Mutating a nanobody against a plasmid stabilization protein

The target was a plasmid stabilization protein from Pseudomonadota.

Target sequence: MTRARFTREARAEFLAQTAYYETLRKGLGARFRAEIEQAAQLAATFPLHGRPGPASTRSRLVADFPFKLVYAQADFGILIHAVAGDHQLPEYWLGRVRRNGT

Starting nanobody, numbered sequentially rather than by an antibody scheme: AVQLQASGGGFVQPGGSLRLSCAASGFTFRRYYMGWFRQAPGKEREFVSAIIVAFGITYYADSVKGRFTISRDNSKNTVYLQMNSLRAEDTATYYCAAGSGPGLKEAESYNYWGQGTQVTVSS

This is the structural model for those sequences.
């Protein structure tokens, strides 16, 4: 009953990072995608288990990669606003959340 | 707080070996790249080696391939650099770093840096 959707910006981050990992080693991008998809499924299944953040967001760590999914609850389940790397400035994604609302 | 403590440097004759260690704390070790960089006096900092901790995937600068081996021990949150067949041009301060940014061979992709350990290769 819950689904995970990525915003345009989050999907762009996901795809770009997957491509980068594949340049480092064949198959590493596929490993990254699998961990992103698992984190998204867990966040959709257990949305309140994510770490609370600003603007009613929550975050869930991605296993084995230095990334987290930043999401908010929506009518269909969760909307993922960012695939946020640990190297990014904190809350760089916040403007996306306020534009998209929940 | 994140801490990276590099150790194991010293003086060694050409052809000798040293093993550097970098103990990490304050972050989830297996989620990061760990890298070694070095800087000799009068030169720019250069990439030496990196490991993607979760998968044990390793990368080396061409100048050290076949002589240096990077490894990790997840139970100790530690990476190692085994340096064999050392040459005078390997003399530098060696820095360990932890990072997550694009371009694991680029210093800019590393968020956290140790204070470094001196390696001197001299006759």
């Amino acid at each position: 009953m819950t689904r995970a959707r990525f915003t345009r910006e989050a999907r762009a981050e996901f795809l770009a990072q997957t491509a980068y990992y594949e340049t480092l080693r064949k198959g590493l991008g596929a490993r990254f995608r699998a961990e992103i998809e698992q984190a998204a499924q867990l966040a959709a299944t257990f949305p309140l288990h994510g770490r609370p953040g600003p603007a009613s967001t929550r975050s869930r760590l991605v296993a084995d990669f230095p990334f987290k999914l930043v999401y908010a609850q929506a009518d269909f389940g969760i909307l993922i606003h960012a695939v946020a790397g640990d190297h990014q400035l904190p809350e760089y994604w916040l403007g996306r959340v306020r534009r998209n609302g929940t | 707080a994140v801490q990276l403590q590099a150790s194991g440097g010293g003086f060694v004759q050409p052809g000798g070996s040293l093993r550097l260690s970098c103990a990490a704390s304050g972050f989830t070790f297996r989620r990061y790249y760990m890298g070694w960089f070095r800087q000799a006096p009068g030169k720019e900092r250069e990439f030496v080696s990196a490991i993607i901790v979760a998968f044990g995937i390793t990368y080396y600068a061409d100048s050290v391939k076949g002589r240096f081996t990077i490894s990790r021990d997840n139970s100790k949150n530690t990476v190692y650099l085994q340096m064999n067949s050392l040459r005078a041009e390997d003399t530098a301060t060696y820095y360990c770093a932890a990072g997550s940014g694009p371009g694991l061979k680029e210093a800019e992709s590393y968020n956290y840096w140790g204070q470094g350990t001196q390696v001197t290769v001299s006759s």

All structures and binding changes were computed, not measured, and reflect how a prediction model judged each variant's interface.

Step 1 made the mutation Tyr59Phe in the binder's CDR2. The starting design had no reliable placement on the target, so the tyrosine's contacts were unknown. The mutation was expected to enhance affinity greatly and gave the new running best. Phe59 lay against target Leu24, suggesting that a ring without a hydroxyl suited this nonpolar spot.

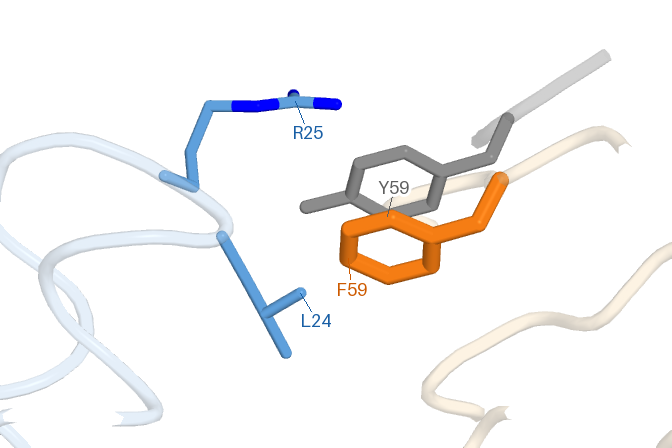
Tyr59Phe near target Leu24 and Arg25, with the old side chain gray, the new one orange and target residues blue. Only one of the repeated predictions is pictured each time, with dashes for its possible hydrogen bonds; only those that persist from model to model count as bonds in the text.

Step 2 tried Phe55Tyr/Phe59Val in CDR2. Phe55 had touched target Leu28, Arg31, Asp64 and Phe65, and Phe59 target Leu24. The pair was expected to enhance affinity and was carried forward. Tyr55 kept the same partners, while Val59 only grazed Leu24. Binder Ile52 shifted from target Leu28 to Tyr21, binder Ile57 and Leu104 met target Leu28 and Tyr20 respectively, and binder Thr58 lost its backbone hydrogen bond to target Arg25. The repacking may have helped, but neither mutation could be credited alone.

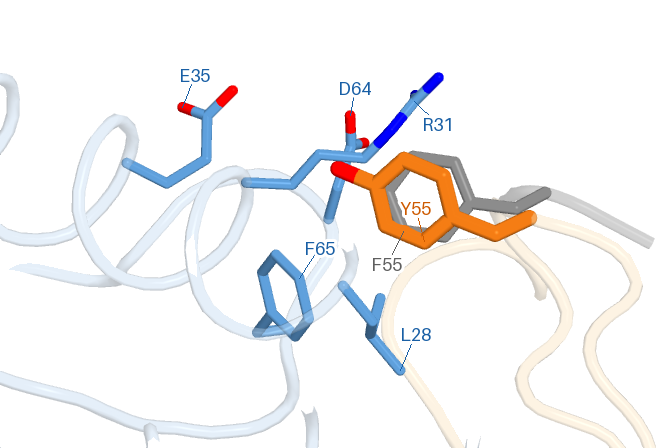
Phe55Tyr with target Leu28, Arg31, Glu35, Asp64 and Phe65.

Step 3 tested Ile57Leu/Ser100Thr. Ile57 had rested on target Arg25 and Leu28, while Ser100, in CDR3, touched target Pro66 and hydrogen-bonded to the His87 backbone. Reduced affinity was expected, and both were dropped. Leu57 kept its partners. Thr100 touched Pro66 and Asp86 but lacked the hydrogen bond, and binder Tyr32 lost its bond to target Asp86. The added methyl may have crowded this loop, though its effect was not isolated.

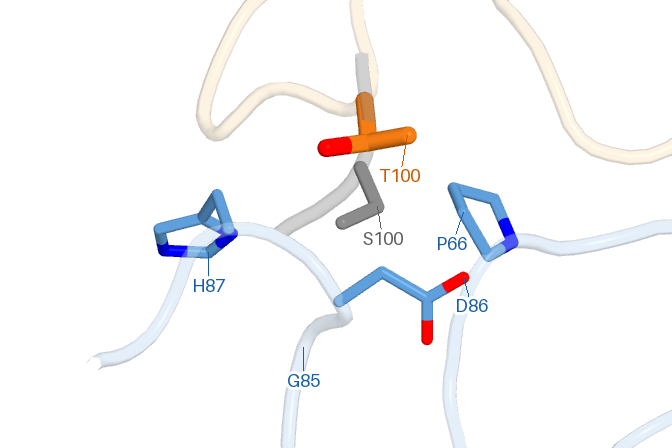
Ser100Thr with target Pro66, Gly85, Asp86 and His87.

Step 4 introduced Gly101Glu in CDR3, where the glycine had lightly brushed target Gln17, Pro66, Phe67 and Gly85. This was expected to reduce affinity sharply, and the running best stood. The variant could not be placed reliably. A long, charged side chain probably had no room so close to the target.

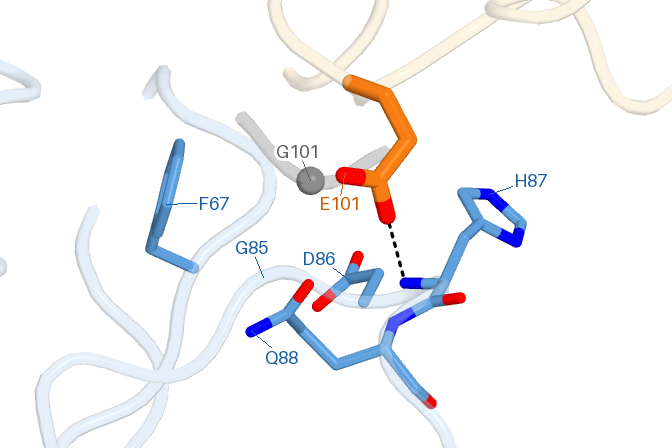
Gly101Glu with target Phe67, Gly85, Asp86, His87 and Gln88.

Step 5 changed the same glycine, with the same faint contacts, through Gly101Ser. It was expected to reduce affinity greatly and was discarded. Again no dependable binding mode emerged. Since even serine was not tolerated, the position seemed to need glycine's minimal size or its backbone freedom.

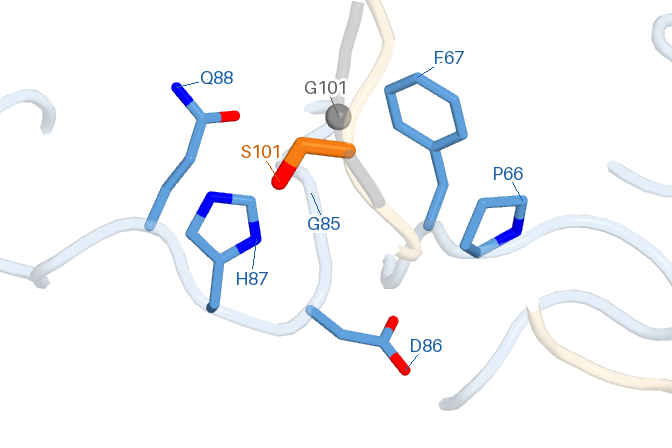
Gly101Ser laid onto the earlier design's pose, with target Pro66, Phe67 and Gly85 through Gln88.

Step 6 made Tyr33Gly in CDR1. The tyrosine had hydrogen-bonded to target Tyr21 and pressed against both Tyr21 and Pro66. A large reduction in affinity was expected, so Tyr33 stayed. The model found no convincing complex, probably because the ring had bridged a target helix and a neighboring loop.

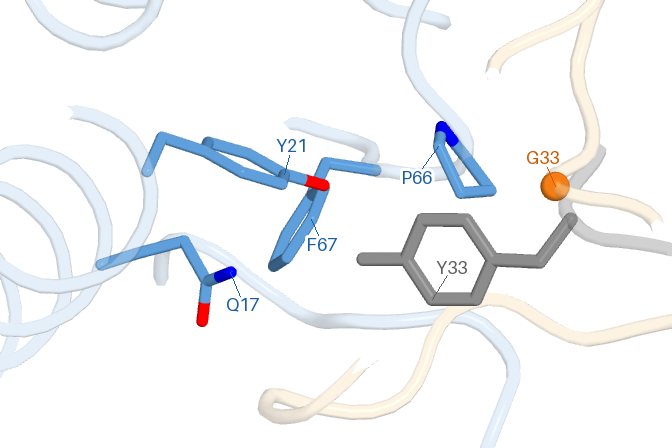
Tyr33Gly with target Gln17, Tyr21, Pro66 and Phe67.

Step 7 tried Tyr33Phe/Tyr55Phe. Tyr33 had engaged target Tyr21 and Pro66, and Tyr55 target Leu28, Arg31, Asp64 and Phe65. Together they were expected to reduce affinity greatly and were not kept. Phe33 still touched Tyr21 but lost the hydrogen bond and Pro66, and Phe55 lost Asp64. Because Phe55 had been tolerated in step 1, the Tyr33 hydroxyl was the likelier cause, although the pair could not establish that.

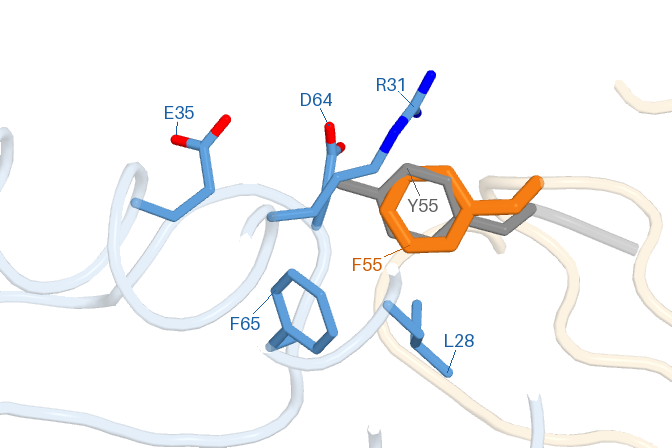
Tyr55Phe with target Leu28, Arg31, Glu35, Asp64 and Phe65.

Step 8 tested Gly103Ala at a CDR3 position that had just reached target Tyr20. The mutation was expected to reduce affinity and was set aside. Alanine touched Tyr20 no more firmly, while binder Leu104 and Ile52 came away from target Tyr20 and Tyr21 respectively. The methyl may have disturbed the loop without offering useful packing in return.

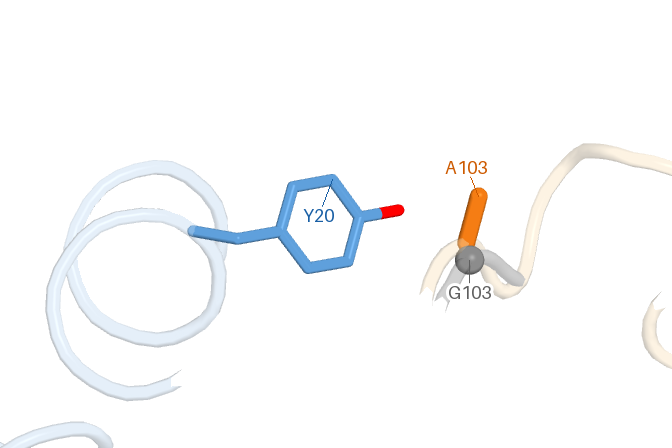
Gly103Ala beside target Tyr20.

Step 9 made Arg31Asn in the binder's CDR1. This arginine had lain against target Leu61, hydrogen-bonded to the backbones of Val62, Phe65 and Phe67, and formed a salt bridge with Asp86. The change was expected to reduce affinity severely and was rejected. No trustworthy pose remained. Short, neutral asparagine presumably lacked the reach and charge to sustain that network.

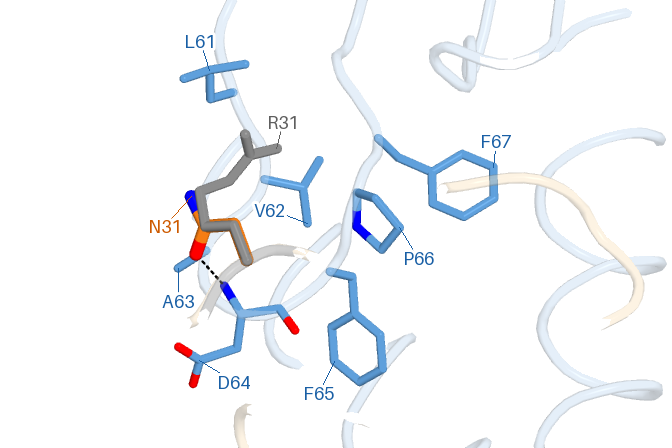
Binder Arg31Asn with target Leu61 through Phe67.

Step 10 combined Tyr55Leu/Gly103Tyr. Tyr55 had contacted target Leu28, Arg31, Asp64 and Phe65, and Gly103 had skimmed target Tyr20. The combination was expected to enhance affinity and became the running best. Leu55 kept all but Leu28, and Tyr103 packed against Tyr20. Binder Thr58 regained its bond to target Arg25, although binder Arg30 and Tyr32 lost polar links to target Asp64 and Asp86. Ring-to-ring contact may have supplied what alanine could not, but Leu55 might also have contributed.

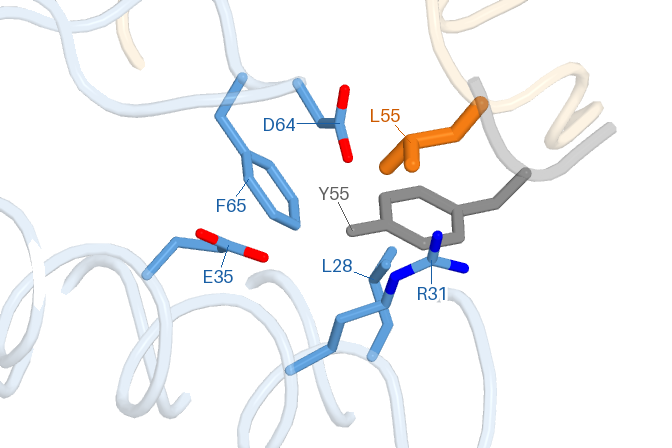
Tyr55Leu with target Leu28, Arg31, Glu35, Asp64 and Phe65.

Step 11 tried Ser100Gly. The serine had touched target Pro66 and Gly85 and hydrogen-bonded to the backbones of Asp86 and His87. Affinity was expected to stay about the same, and the running best kept serine. Glycine made only glancing contact with those residues, so the serine's hydrogen bonds apparently brought little net benefit.

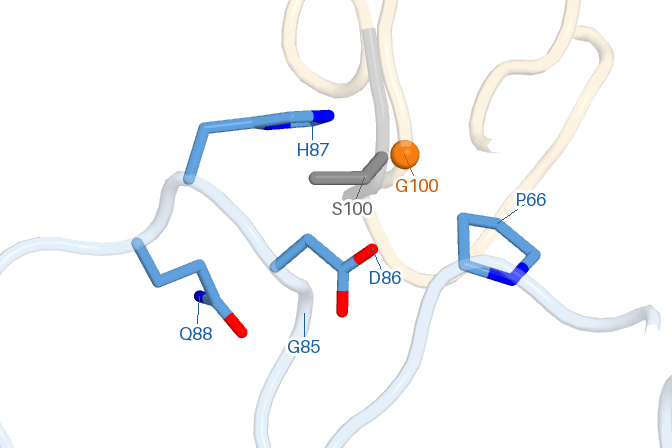
Ser100Gly with target Pro66 and Gly85 through Gln88.

Step 12 made Val59Phe, where the valine by now sat against target Leu24. This was expected to enhance affinity and was carried forward. Phe59 spanned target Leu24 and Leu28, while binder Ile57 left Leu28. Binder Lys105 gained contact with Leu24 and a backbone hydrogen bond to target Tyr20. The ring probably covered the leucine patch better, which suggested that step 2 had gained despite its valine.

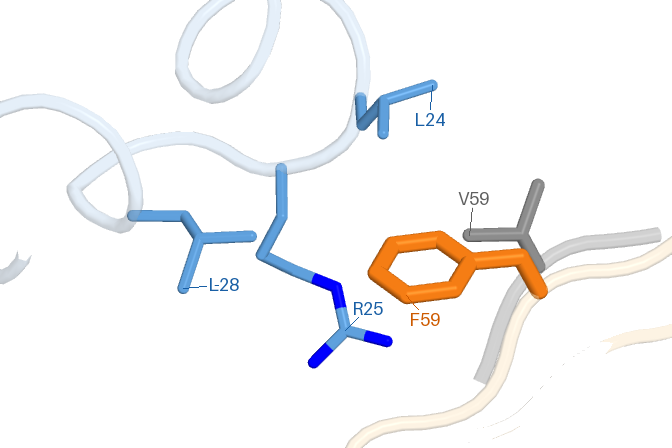
Val59Phe with target Leu24, Arg25 and Leu28.

Step 13 tested binder Arg31Val. The arginine had still held target Leu61, Asp86 and the backbones of Val62, Phe65 and Phe67. A steep reduction in affinity was expected, and the arginine stayed. Val31 made no lasting contact. Binder Arg30 took over Leu61 and the Asp86 salt bridge but not the backbone hydrogen bonds, implying that a nearby positive charge was not enough.

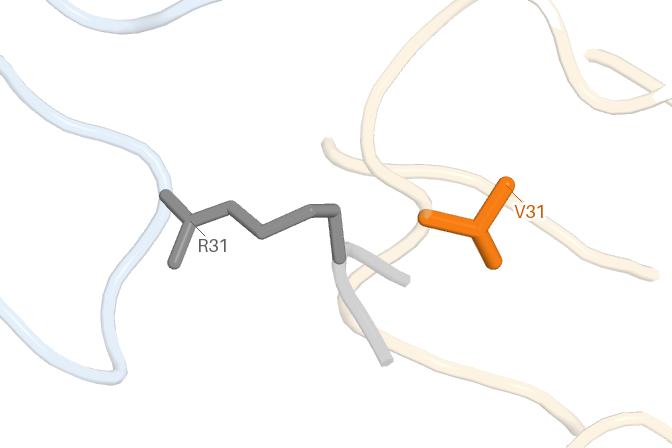
Binder Arg31Val, with the old binder laid onto the new pose.

Step 14 introduced Ser100Lys/Tyr103Ile. Ser100 had nestled against target Pro66, Gly85 and Asp86, bonding to the Asp86 and His87 backbones, and Tyr103 had leaned on target Tyr20. The pair was expected to reduce affinity greatly and was dropped. Lys100 traded those bonds for a salt bridge with Asp86, Ile103 still touched Tyr20, and binder Tyr32 lost target His87. Bulk at position 100, loss of the ring at 103, or both could have outweighed the new charge pair.

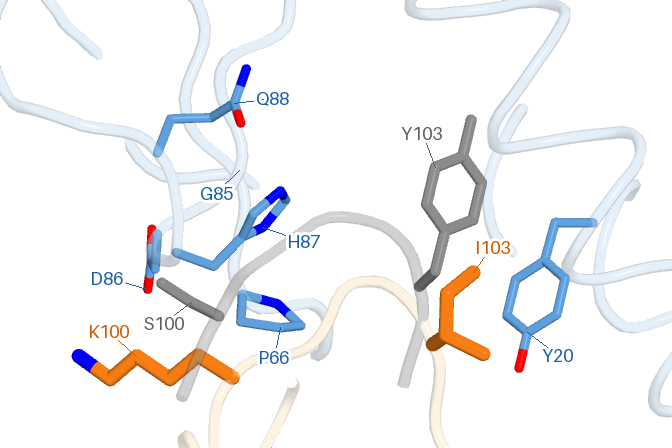
Ser100Lys/Tyr103Ile with target Tyr20, Pro66 and Gly85 through Gln88.

Step 15 tried Ile52His/Ser100Arg. Ile52, in CDR2, had only brushed target Tyr21, Leu28 and Asp64, and Ser100 had the contacts just described. These mutations were expected to reduce affinity sharply, leaving the running best unchanged. His52 hydrogen-bonded to the Asp64 backbone, and Arg100 touched target Pro66 and Asp86 without serine's bonds. Binder Arg31 lost target Leu61, and binder Tyr32 again lost target His87. Crowding at position 100 was plausible, though the histidine could not be excluded.

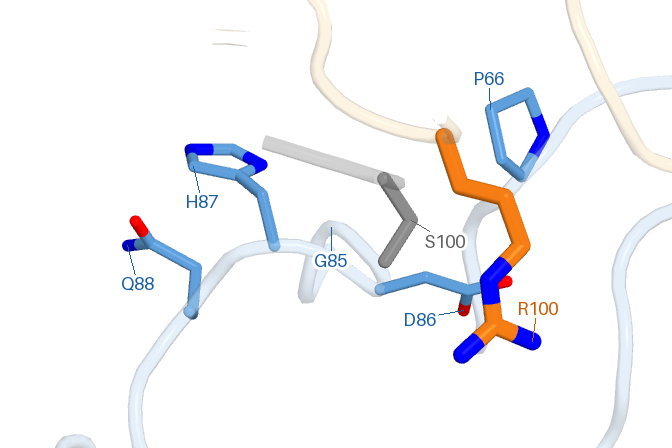
Ser100Arg with target Pro66 and Gly85 through Gln88.

Step 16 paired Ile52Met/Phe59Glu. Ile52 had the same loose contacts, and Phe59 had covered target Leu24 and Leu28. Reduced affinity was expected, so neither was retained. Met52 packed against target Tyr21 and Phe65. Glu59 kept Leu24 and hydrogen-bonded to target Tyr20, but binder Lys105 lost both of those partners. Placing a carboxylate on the leucine patch may have cost more than the new contacts returned.

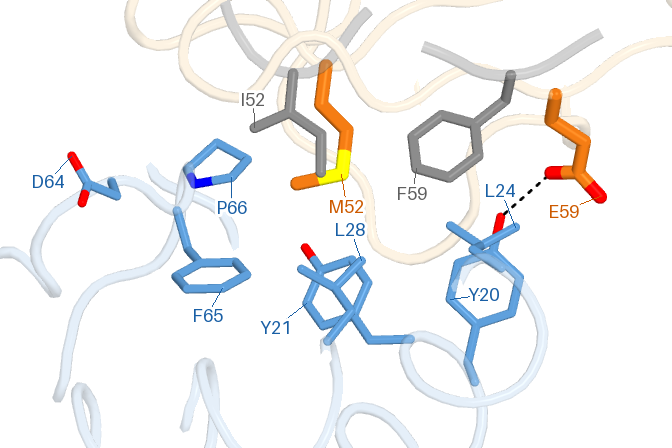
Ile52Met/Phe59Glu with target Tyr20, Tyr21, Leu24, Leu28 and Asp64 through Pro66.

Step 17 tested Phe59Thr/Lys105Val. Phe59 had lain on target Leu24 and Leu28, while Lys105, in CDR3, touched Leu24 and bonded through its backbone to target Tyr20. The variant was expected to reduce affinity and was discarded. Thr59 had no stable partner, Val105 scarcely reached Tyr20, and binder Thr58 lost its bond to target Arg25. The shorter side chains probably left Leu24 less well covered.

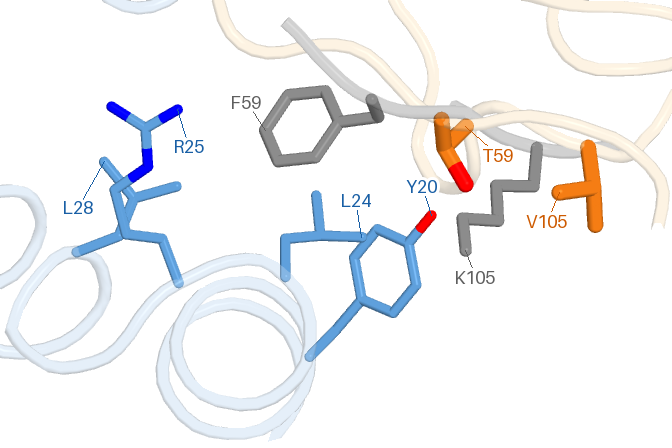
Phe59Thr/Lys105Val with target Tyr20, Leu24, Arg25 and Leu28.

Step 18 made Tyr32Val in CDR1, where the tyrosine had both packed against and hydrogen-bonded to target His87. The mutation was expected to enhance affinity and gave the new running best. Val32 only grazed target Pro66 and His87, but binder Tyr112 now lay against His87. The smaller residue may have let this other ring engage the histidine more favorably.

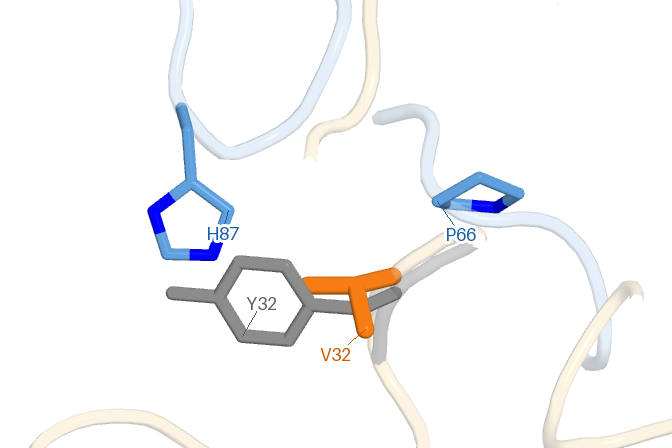
Tyr32Val with target Pro66 and His87.

Step 19 tried Asn111Asp in CDR3, where the asparagine had faint contact with target His87. Affinity was expected to be essentially unchanged, and the running best stood. Aspartate touched His87 just as lightly, so the added charge probably lay too far toward the edge to matter.

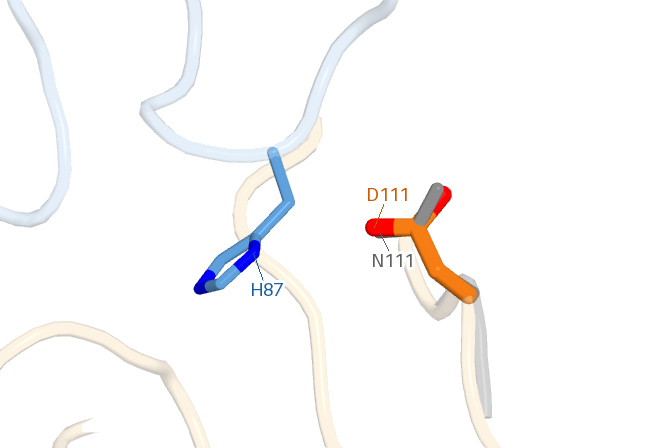
Asn111Asp beside target His87.

The best design overall came from step 18 and carried Tyr32Val/Phe55Leu/Tyr59Phe/Gly103Tyr. Its interface was confidently predicted, and together the mutations were expected to enhance affinity greatly over the start.

Final sequence: AVQLQASGGGFVQPGGSLRLSCAASGFTFRRVYMGWFRQAPGKEREFVSAIIVALGITFYADSVKGRFTISRDNSKNTVYLQMNSLRAEDTATYYCAAGSGPYLKEAESYNYWGQGTQVTVSS

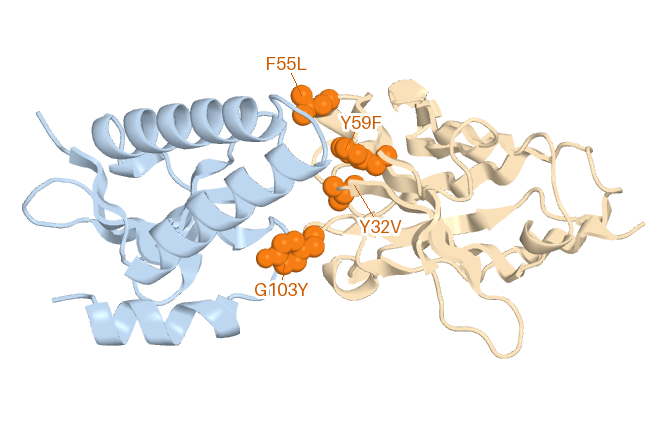
The whole final complex, with the target pale blue, the binder pale orange and side chains that differ from the start as orange spheres.

The predictions favored a binder anchored by CDR1. Binder Arg31 offered a long, positive side chain to target Asp86 and the backbones of Val62, Phe65 and Phe67, and binder Tyr33 offered a ring to target Tyr21 and Pro66 and a hydrogen bond to Tyr21. Along the target's helical face, they favored nonpolar and aromatic packing, with binder Phe59 over Leu24 and Leu28, and the backbones of binder Leu104 and Lys105 bonding to target Tyr20. Binder Tyr103 on that same Tyr20 and binder Leu55 on target Asp64 and Phe65 were favored as a pair.

Near the target's Gly85 to His87 stretch, the predictions preferred small binder residues: glycine at 101, serine or glycine at 100, and valine over tyrosine at 32, with binder Tyr112 meeting His87. They argued against replacing binder Arg31, Tyr33 or Gly101, against alanine at 103 and, on the evidence of paired mutations, against bulk at 100 or a charged or small polar residue at 59. A new hydrogen bond or salt bridge did not by itself mean higher predicted affinity when established contacts were lost along the way.